Interface edits in a minibinder against an Enterobacteriaceae glycoside hydrolase family protein

The target is a glycoside hydrolase family protein from Enterobacteriaceae, or possibly one domain of it.

Target sequence: MDIKTRLIDYEGSRAYQTRMGYFRNNKYYPYKDSEGLLTVGFGHKVLQGENFNNGITEIDAIRLLEKDIAIAENQLTKL

Starting binder sequence: MSNLLEAALEAIEILAEENDSPEFYRILEELRKAYEESEGMSEEEQFRIARSALKEALREIEEREKAQ

A model of the two together, with the target as the first chain:
């Protein structure tokens, strides 16, 4: 499967978010994914107590993704 | 692959296309190769590689913003 084609067709992709208005003015705004989960940026599921309603920059979205991966990596190393 | 690894690929792909820069294309190609060659690679190692790629990309973005 071509990764570029997959990104274009991916619900929640940047192309999808742009078309729906969830990515605008160079900011990512929260939206509900197909499962009804509040999501922002590159797949970050909004946690209780977080508020991204004013939008986040692409750098912030990438930082959130890096943090989410770091949490997942750390969970794999626990006993 | 997990959704986190796929999100990392998307993020780097977007950065490479937006900046049209050898550095972002290099990061993208290295991440793609790791993704395709993940047989025998632990999920922890896959996450570590994806994290490293994102960190490198973030550093490059910050350097480009300072240069403006």
């Amino acid at each position: 499967m071509d990764i570029k084609t997959r990104l274009i067709d991916y619900e929640g992709s940047r192309a999808y978010q742009t078309r729906m208005g969830y990515f605008r003015n160079n900011k990512y705004y929260p939206y509900k994914d197909s499962e009804g989960l509040l999501t922002v940026g590159f797949g970050h599921k909004v946690l209780q107590g977080e508020n991204f309603n004013n939008g986040i920059t692409e750098i912030d979205a990438i930082r959130l993704l890096e943090k989410d991966i770091a949490i997942a990596e750390n969970q794999l190393t626990k006993l | 692959m997990s959704n986190l690894l796929e999100a990392a690929l998307e993020a780097i792909e977007i950065l490479a296309e937006e900046n049209d820069s050898p550095e972002f294309y290099r990061i993208l190609e290295e991440l793609r190769k790791a993704y395709e060659e993940s047989e025998g690679m632990s999920e922890e190692e896959q996450f570590r590689i994806a994290r490293s790629a994102l960190k490198e990309a973030l550093r490059e973005i910050e350097e480009r913003e300072k240069a403006q």

All structures and binding outcomes described here are computed predictions, with no measurements behind them.

The first mutant combines the binder edits E18Y and L58K. Glu18, in helix 1, forms a salt bridge with target Arg14 and lies near the like-charged target Glu58, while Leu58, in helix 3, rests on target Ile62 and Arg63. Predicted binding is far weaker, so the starting design remains the current lead. The binder shifts, Tyr18 only grazes target Glu58, and binder Glu10 loses its hold on target Ser13 and Arg14. Lys58 pairs with target Glu66 but sits beside the positive target Arg63. Losing the Arg14 bridge and putting a charge on a hydrophobic contact may both contribute.

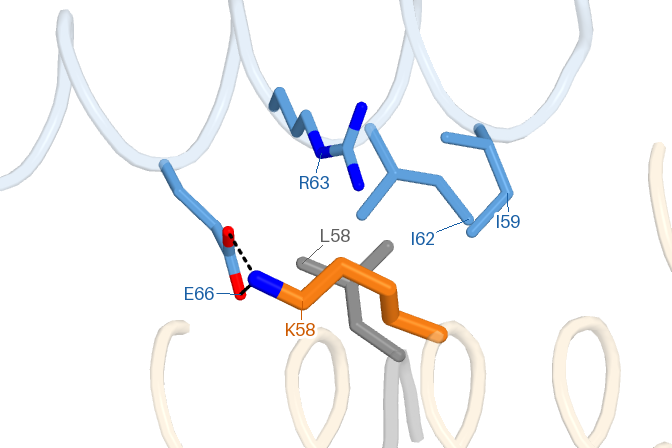
L58K with target Ile59, Ile62, Arg63 and Glu66; close-ups show the old side chain in gray, the new one in orange and target residues in blue. Throughout, dashed lines are the polar contacts of just the one model drawn; only those that persist from model to model count as bonds in the text.

A16V and Y35E are tried together. Ala16, in helix 1, has no consistent target contact, and Tyr35, in helix 2, only brushes target Arg6. The mutant is a better predicted binder and becomes the current lead. Neither new side chain contacts the target steadily, so the contacts do not explain the gain.

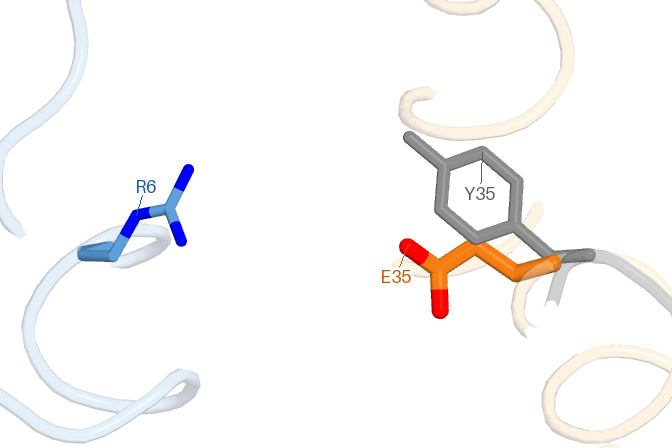
Y35E with target Arg6.

R48H replaces a helix 3 arginine that forms a salt bridge with target Glu73. The edit is predicted to be harmless but brings no gain, and it is not kept. His48 hydrogen bonds to the same glutamate, suggesting that a full positive charge is unnecessary here.

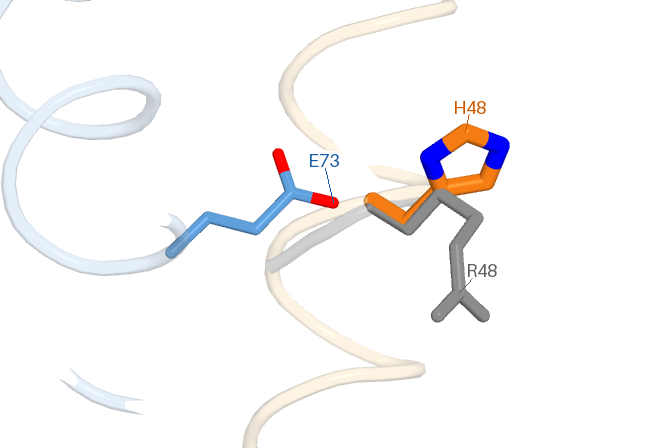
R48H with target Glu73.

E44D and L54T both fall in helix 3, where Glu44 lies near the like charge of target Glu73 and Leu54 sits against target Leu65 and Glu66. The mutant ranks about level with the current lead, which stays. Asp44 remains near the same negative charge, and the smaller Thr54 keeps target Glu66 but loses Leu65. Binder Ala50 takes over from Phe47 on target Ile69, so local repacking may compensate.

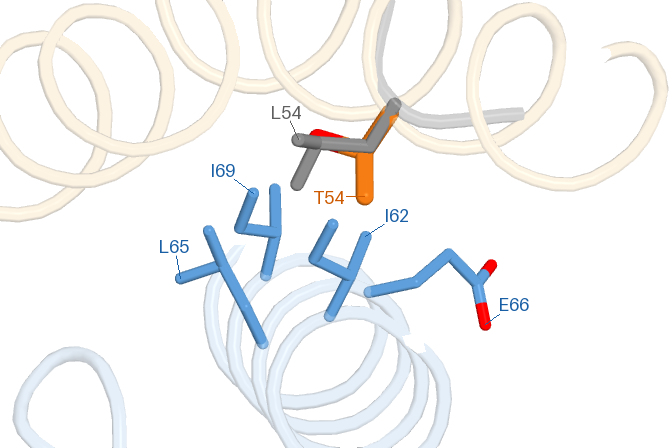
L54T with target Ile62, Leu65, Glu66 and Ile69.

R48K puts lysine in place of the arginine paired with target Glu73. Predicted binding is essentially unchanged, and Arg48 is retained. Lys48 touches that glutamate without a salt bridge. Together with the histidine result, this implies that the bridge from position 48 contributes little.

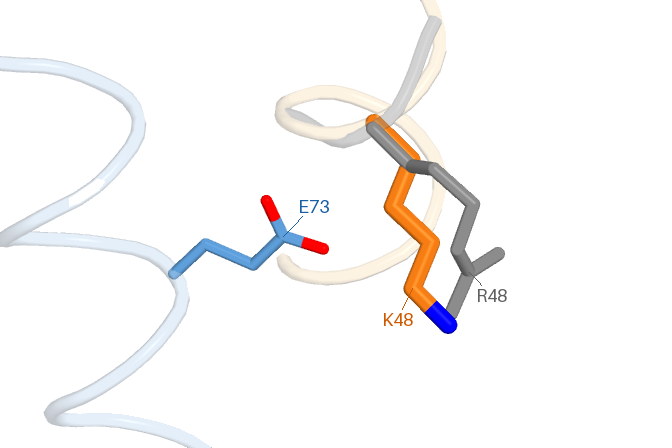
R48K with target Glu73.

R51I changes a helix 3 arginine that lies across target Glu66, Ile69 and Ala70 and forms salt bridges with target Glu66 and Glu73. The result is a much poorer predicted binder and is discarded. Ile51 preserves the packing contacts, but the bridges disappear and the binder shifts. Nonpolar contact alone appears insufficient between these acidic residues.

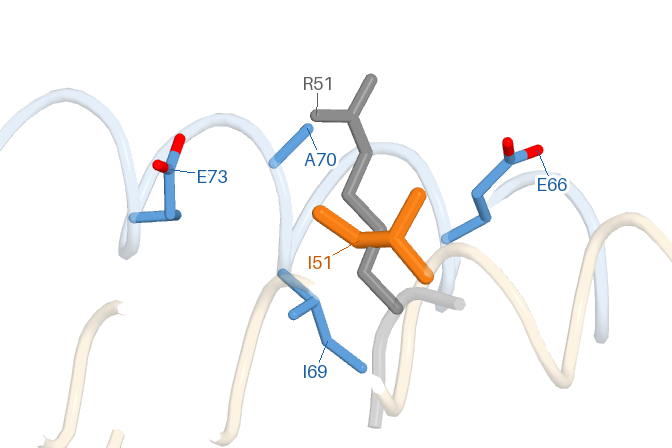
R51I with target Glu66, Ile69, Ala70 and Glu73.

The next mutant carries E17D and L54R. Glu17, in helix 1, has no stable target partner, whereas Leu54 meets target Leu65 and Glu66. The pair ranks far lower and is dropped. No reliable bound arrangement emerges, so new contacts cannot be assigned. A long, charged arginine may fit poorly beside the target's leucine, although an effect of Asp17 cannot be excluded.

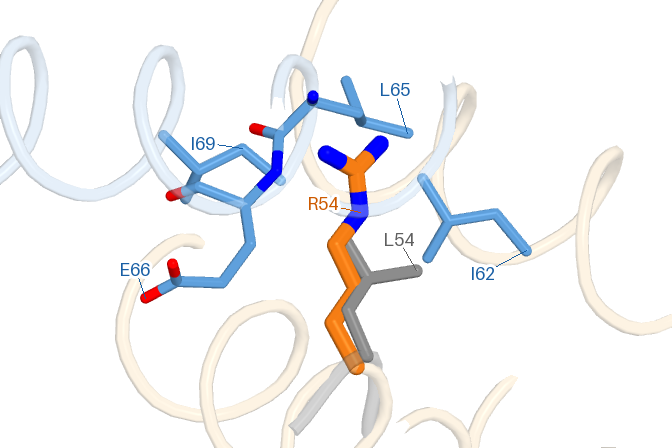
L54R laid onto the earlier design's pose, with target Ile62, Leu65, Glu66 and Ile69.

L4Y enlarges a residue early in helix 1 that touches target Ile69. Predicted binding stays about the same, and the edit is not carried forward. Tyr4 reaches target Leu65 and Ala72 as well as Ile69, and binder Glu10 gains contact with target Phe42. The site seems to have room for a ring without rewarding the extra contact.

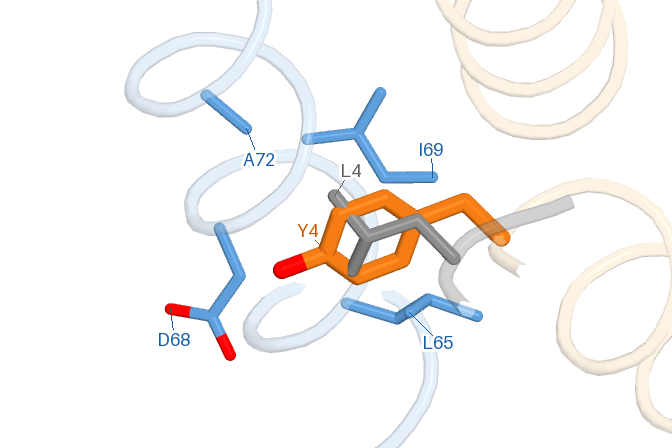
L4Y with target Leu65, Asp68, Ile69 and Ala72.

F47L replaces a helix 3 ring that covers target Ile69, Ala72, Glu73 and Leu76. Predicted binding is stronger, and Leu47 joins Val16 and Glu35 in the current lead. The leucine gives up target Leu76 and keeps the other contacts. A smaller hydrophobic side chain may settle more easily against this target helix, even though it covers less of it.

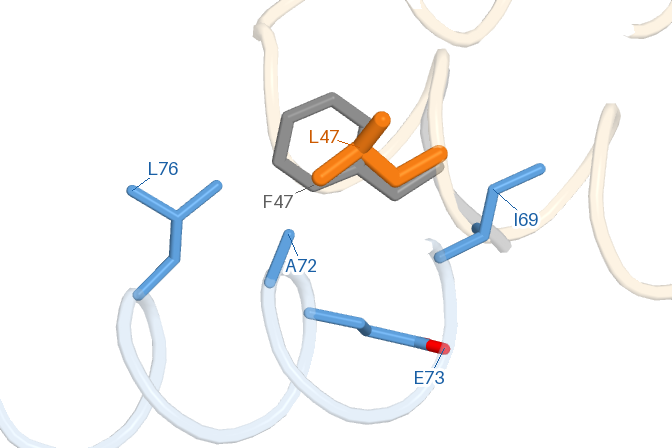
F47L with target Ile69, Ala72, Glu73 and Leu76.

Y25N and R51Y alter Tyr25, which touches target Ile3 from helix 2, and Arg51, which bridges target Glu66 and Glu73. The combination is predicted to be very harmful and is rejected. Asn25 makes no lasting contact, Tyr51 rests on target Glu66 and Ala70 without salt bridges, and binder Lys55 parts from target Glu66. The lost charge at position 51 is a likely cause, given R51I, but Y25N may add to it.

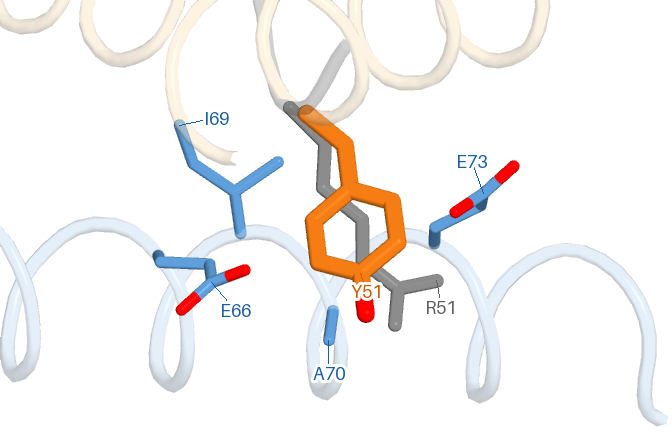
R51Y with target Glu66, Ile69, Ala70 and Glu73.

L4V is paired with R32I. Leu4 contacts target Ile69, and Arg32, in helix 2, lightly skims target Lys4, Thr5 and Arg6. This mutant ranks lower, and neither edit is kept. Val4 still reaches target Ile69, Ile32 has no steady partner, and binder Leu47 picks up target Leu76. These contacts do not clearly explain the decline, though both new residues are beta-branched and generally less suited to helices.

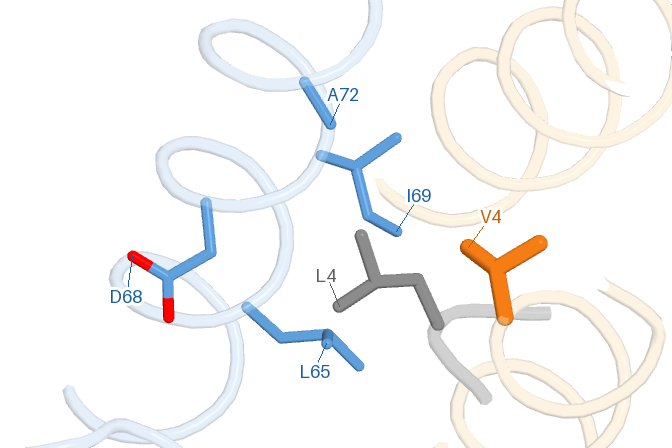
L4V with target Leu65, Asp68, Ile69 and Ala72.

E10I removes a helix 1 glutamate that lies against target Ser13 and hydrogen bonds to target Tyr10 and the backbone of target Arg14. Predicted binding is weaker, so Glu10 stays. Ile10 finds target Arg6, Tyr10 and Phe42, but its side chain cannot accept hydrogen bonds, and the new packing apparently does not repay their loss.

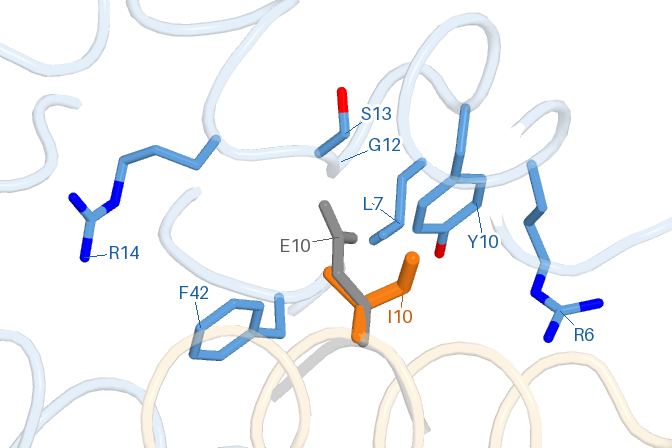
E10I with target Arg6, Leu7, Tyr10, Gly12, Ser13, Arg14 and Phe42.

E10P and E13D change the same hydrogen-bonding glutamate along with Glu13, which makes only glancing contact with target Thr5, Arg6 and Leu7. The mutant is a far poorer predicted binder and is set aside. Pro10 scarcely reaches target Tyr10, and Asp13 holds no consistent contact. Proline removes the hydrogen bonds and may also distort helix 1, although its effect cannot be separated from that of Asp13.

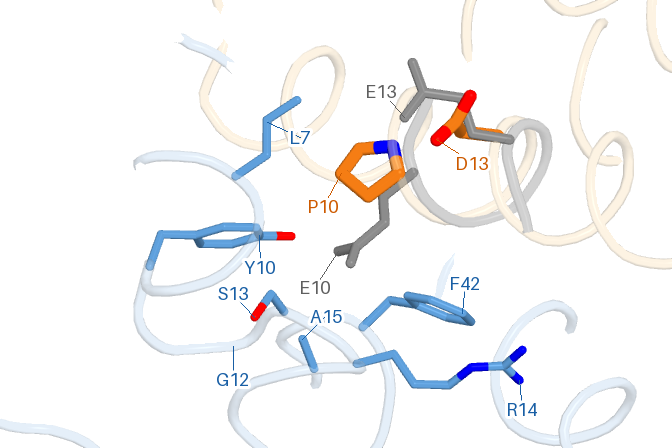
E10P and E13D with target Leu7, Tyr10, Gly12, Ser13, Arg14, Ala15 and Phe42.

E10L substitutes leucine for the glutamate that engages target Tyr10, Ser13 and the Arg14 backbone. It ranks lower than the current lead and is not adopted. Leu10 lies against target Gly12 and Ser13 without hydrogen bonds. Because leucine suits helices well, the missing polar contacts are the likeliest common explanation for the results at position 10.

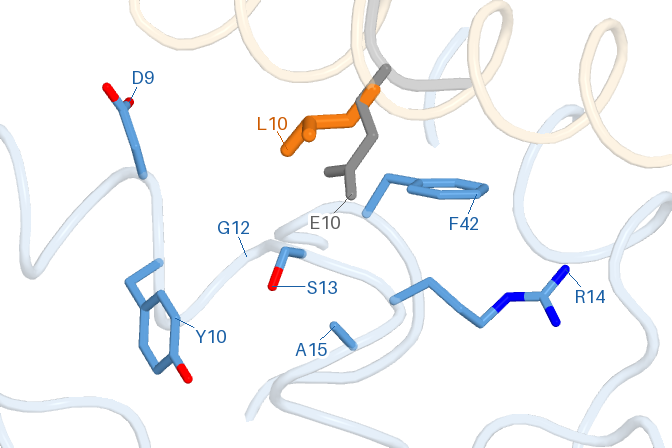
E10L with target Asp9, Tyr10, Gly12, Ser13, Arg14, Ala15 and Phe42.

R51Q places a neutral, polar side chain where arginine pairs with target Glu66 and Glu73. The edit is predicted to be harmful, and Arg51 remains. Gln51 keeps the packing against target Glu66, Ile69 and Ala70 and hydrogen bonds to Glu66. That bond may explain why the penalty is smaller than with isoleucine, but it does not seem to replace the salt bridges.

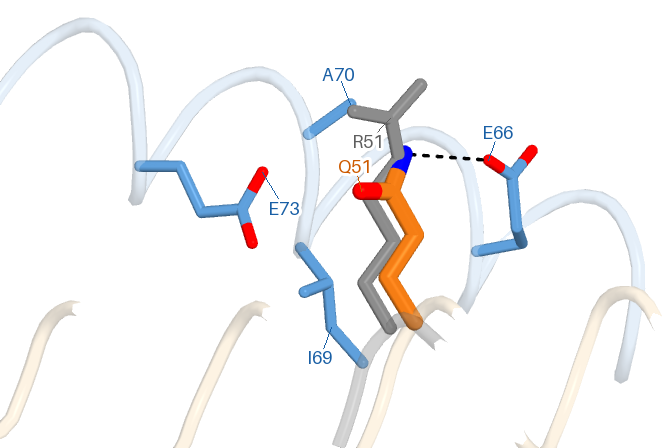
R51Q with target Glu66, Ile69, Ala70 and Glu73.

K55H and I61L lie further along helix 3, where Lys55 touches target Glu66 and Ile61 touches target Ile59. The mutant ranks higher, and both edits enter the current lead. His55 has no persistent contact, while Leu61 stays on target Ile59. Elsewhere, binder Glu13, Arg32 and Leu58 gain contact with target Leu7, Arg6 and Glu66, respectively. The interface may be seated more closely, but neither edit can be credited alone.

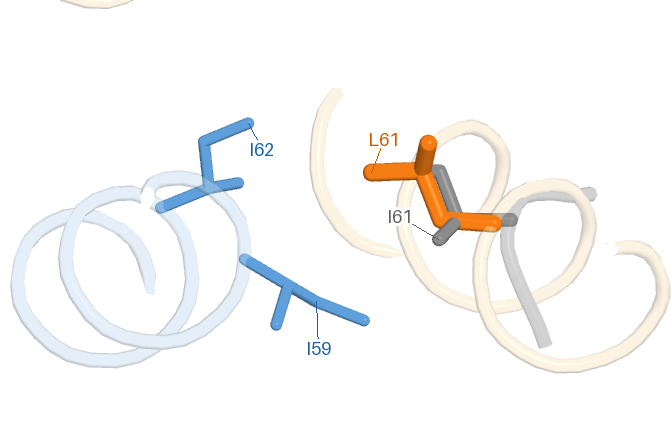
I61L with target Ile59 and Ile62.

L47F restores the original ring where leucine now meets target Ile69, Ala72 and Glu73. Predicted binding is weaker, and Leu47 is retained. Phe47 regains target Leu76, and binder Arg48 bridges to target Glu73. In helix 1, however, Glu13 loses its salt bridge with target Arg6, and both Glu13 and Ile14 lose target Leu7. In agreement with F47L, the ring appears to add local contact at the expense of the overall fit.

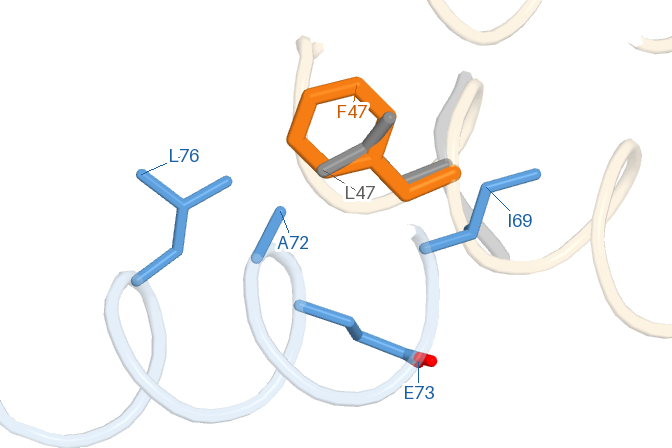
L47F with target Ile69, Ala72, Glu73 and Leu76.

E62A trims a glutamate late in helix 3 that forms a salt bridge with target Arg63. The mutant is a poorer predicted binder and is not kept. Ala62 has no steady contact, and binder Leu58 loses target Glu66. The charge pair probably helps hold this end of the helix against the target.

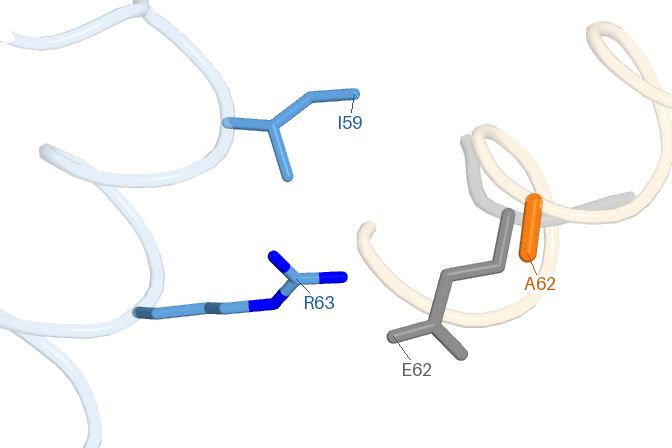
E62A with target Ile59 and Arg63.

The best design overall carries A16V, Y35E, F47L, K55H and I61L. It ranks far higher than the starting design, and its interface is predicted with confidence.

Final binder sequence: MSNLLEAALEAIEILVEENDSPEFYRILEELRKAEEESEGMSEEEQLRIARSALHEALRELEEREKAQ

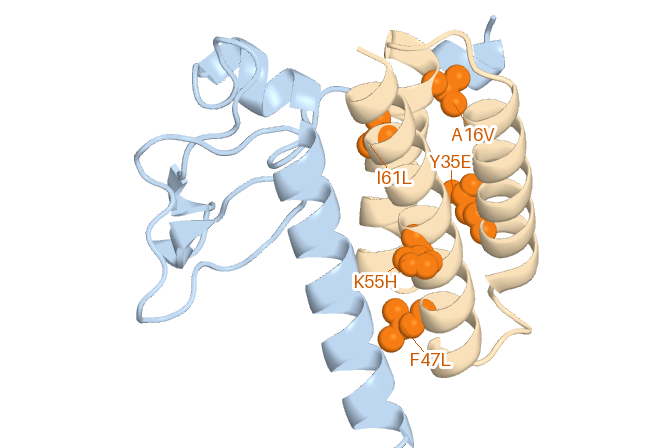
The whole final complex, with the target in pale blue, the binder in pale orange and side chains that differ from the start as orange spheres.

The predictions favor a binder with specific polar anchors, most clearly Glu10 for target Tyr10 and the Arg14 backbone, Arg51 for target Glu66 and Glu73, and Glu62 for target Arg63. Binder Glu18 pairs with target Arg14, though its value rests on a double mutant. Binder Glu13 and Glu35 form salt bridges with target Arg6 in the final model, suggesting that acidic side chains suit that region too.

Around these anchors, the predictions favor medium-sized aliphatic side chains: Leu47 against target Ile69 and Ala72, Leu54 against target Leu65, Leu58 against target Ile59 and Ile62, and Leu61 against target Ile59. Of these, only position 47 is tested alone. Binder Ala7, Ala11, Ile14 and Leu15 add untested nonpolar contacts around target Phe42, Ile62 and Leu65. Binder position 48 tolerates histidine or lysine, position 4 tolerates tyrosine, and position 54 tolerates threonine alongside E44D.

The predictions argue against nonpolar residues at binder position 10, loss of charge at 51 or 62, and phenylalanine at 47. With less certainty, since the evidence comes from paired edits, they also disfavor positive charges at 54 and 58. Across these mutants, preserving the polar anchors and the overall fit counts for more in predicted binding than touching additional target residues.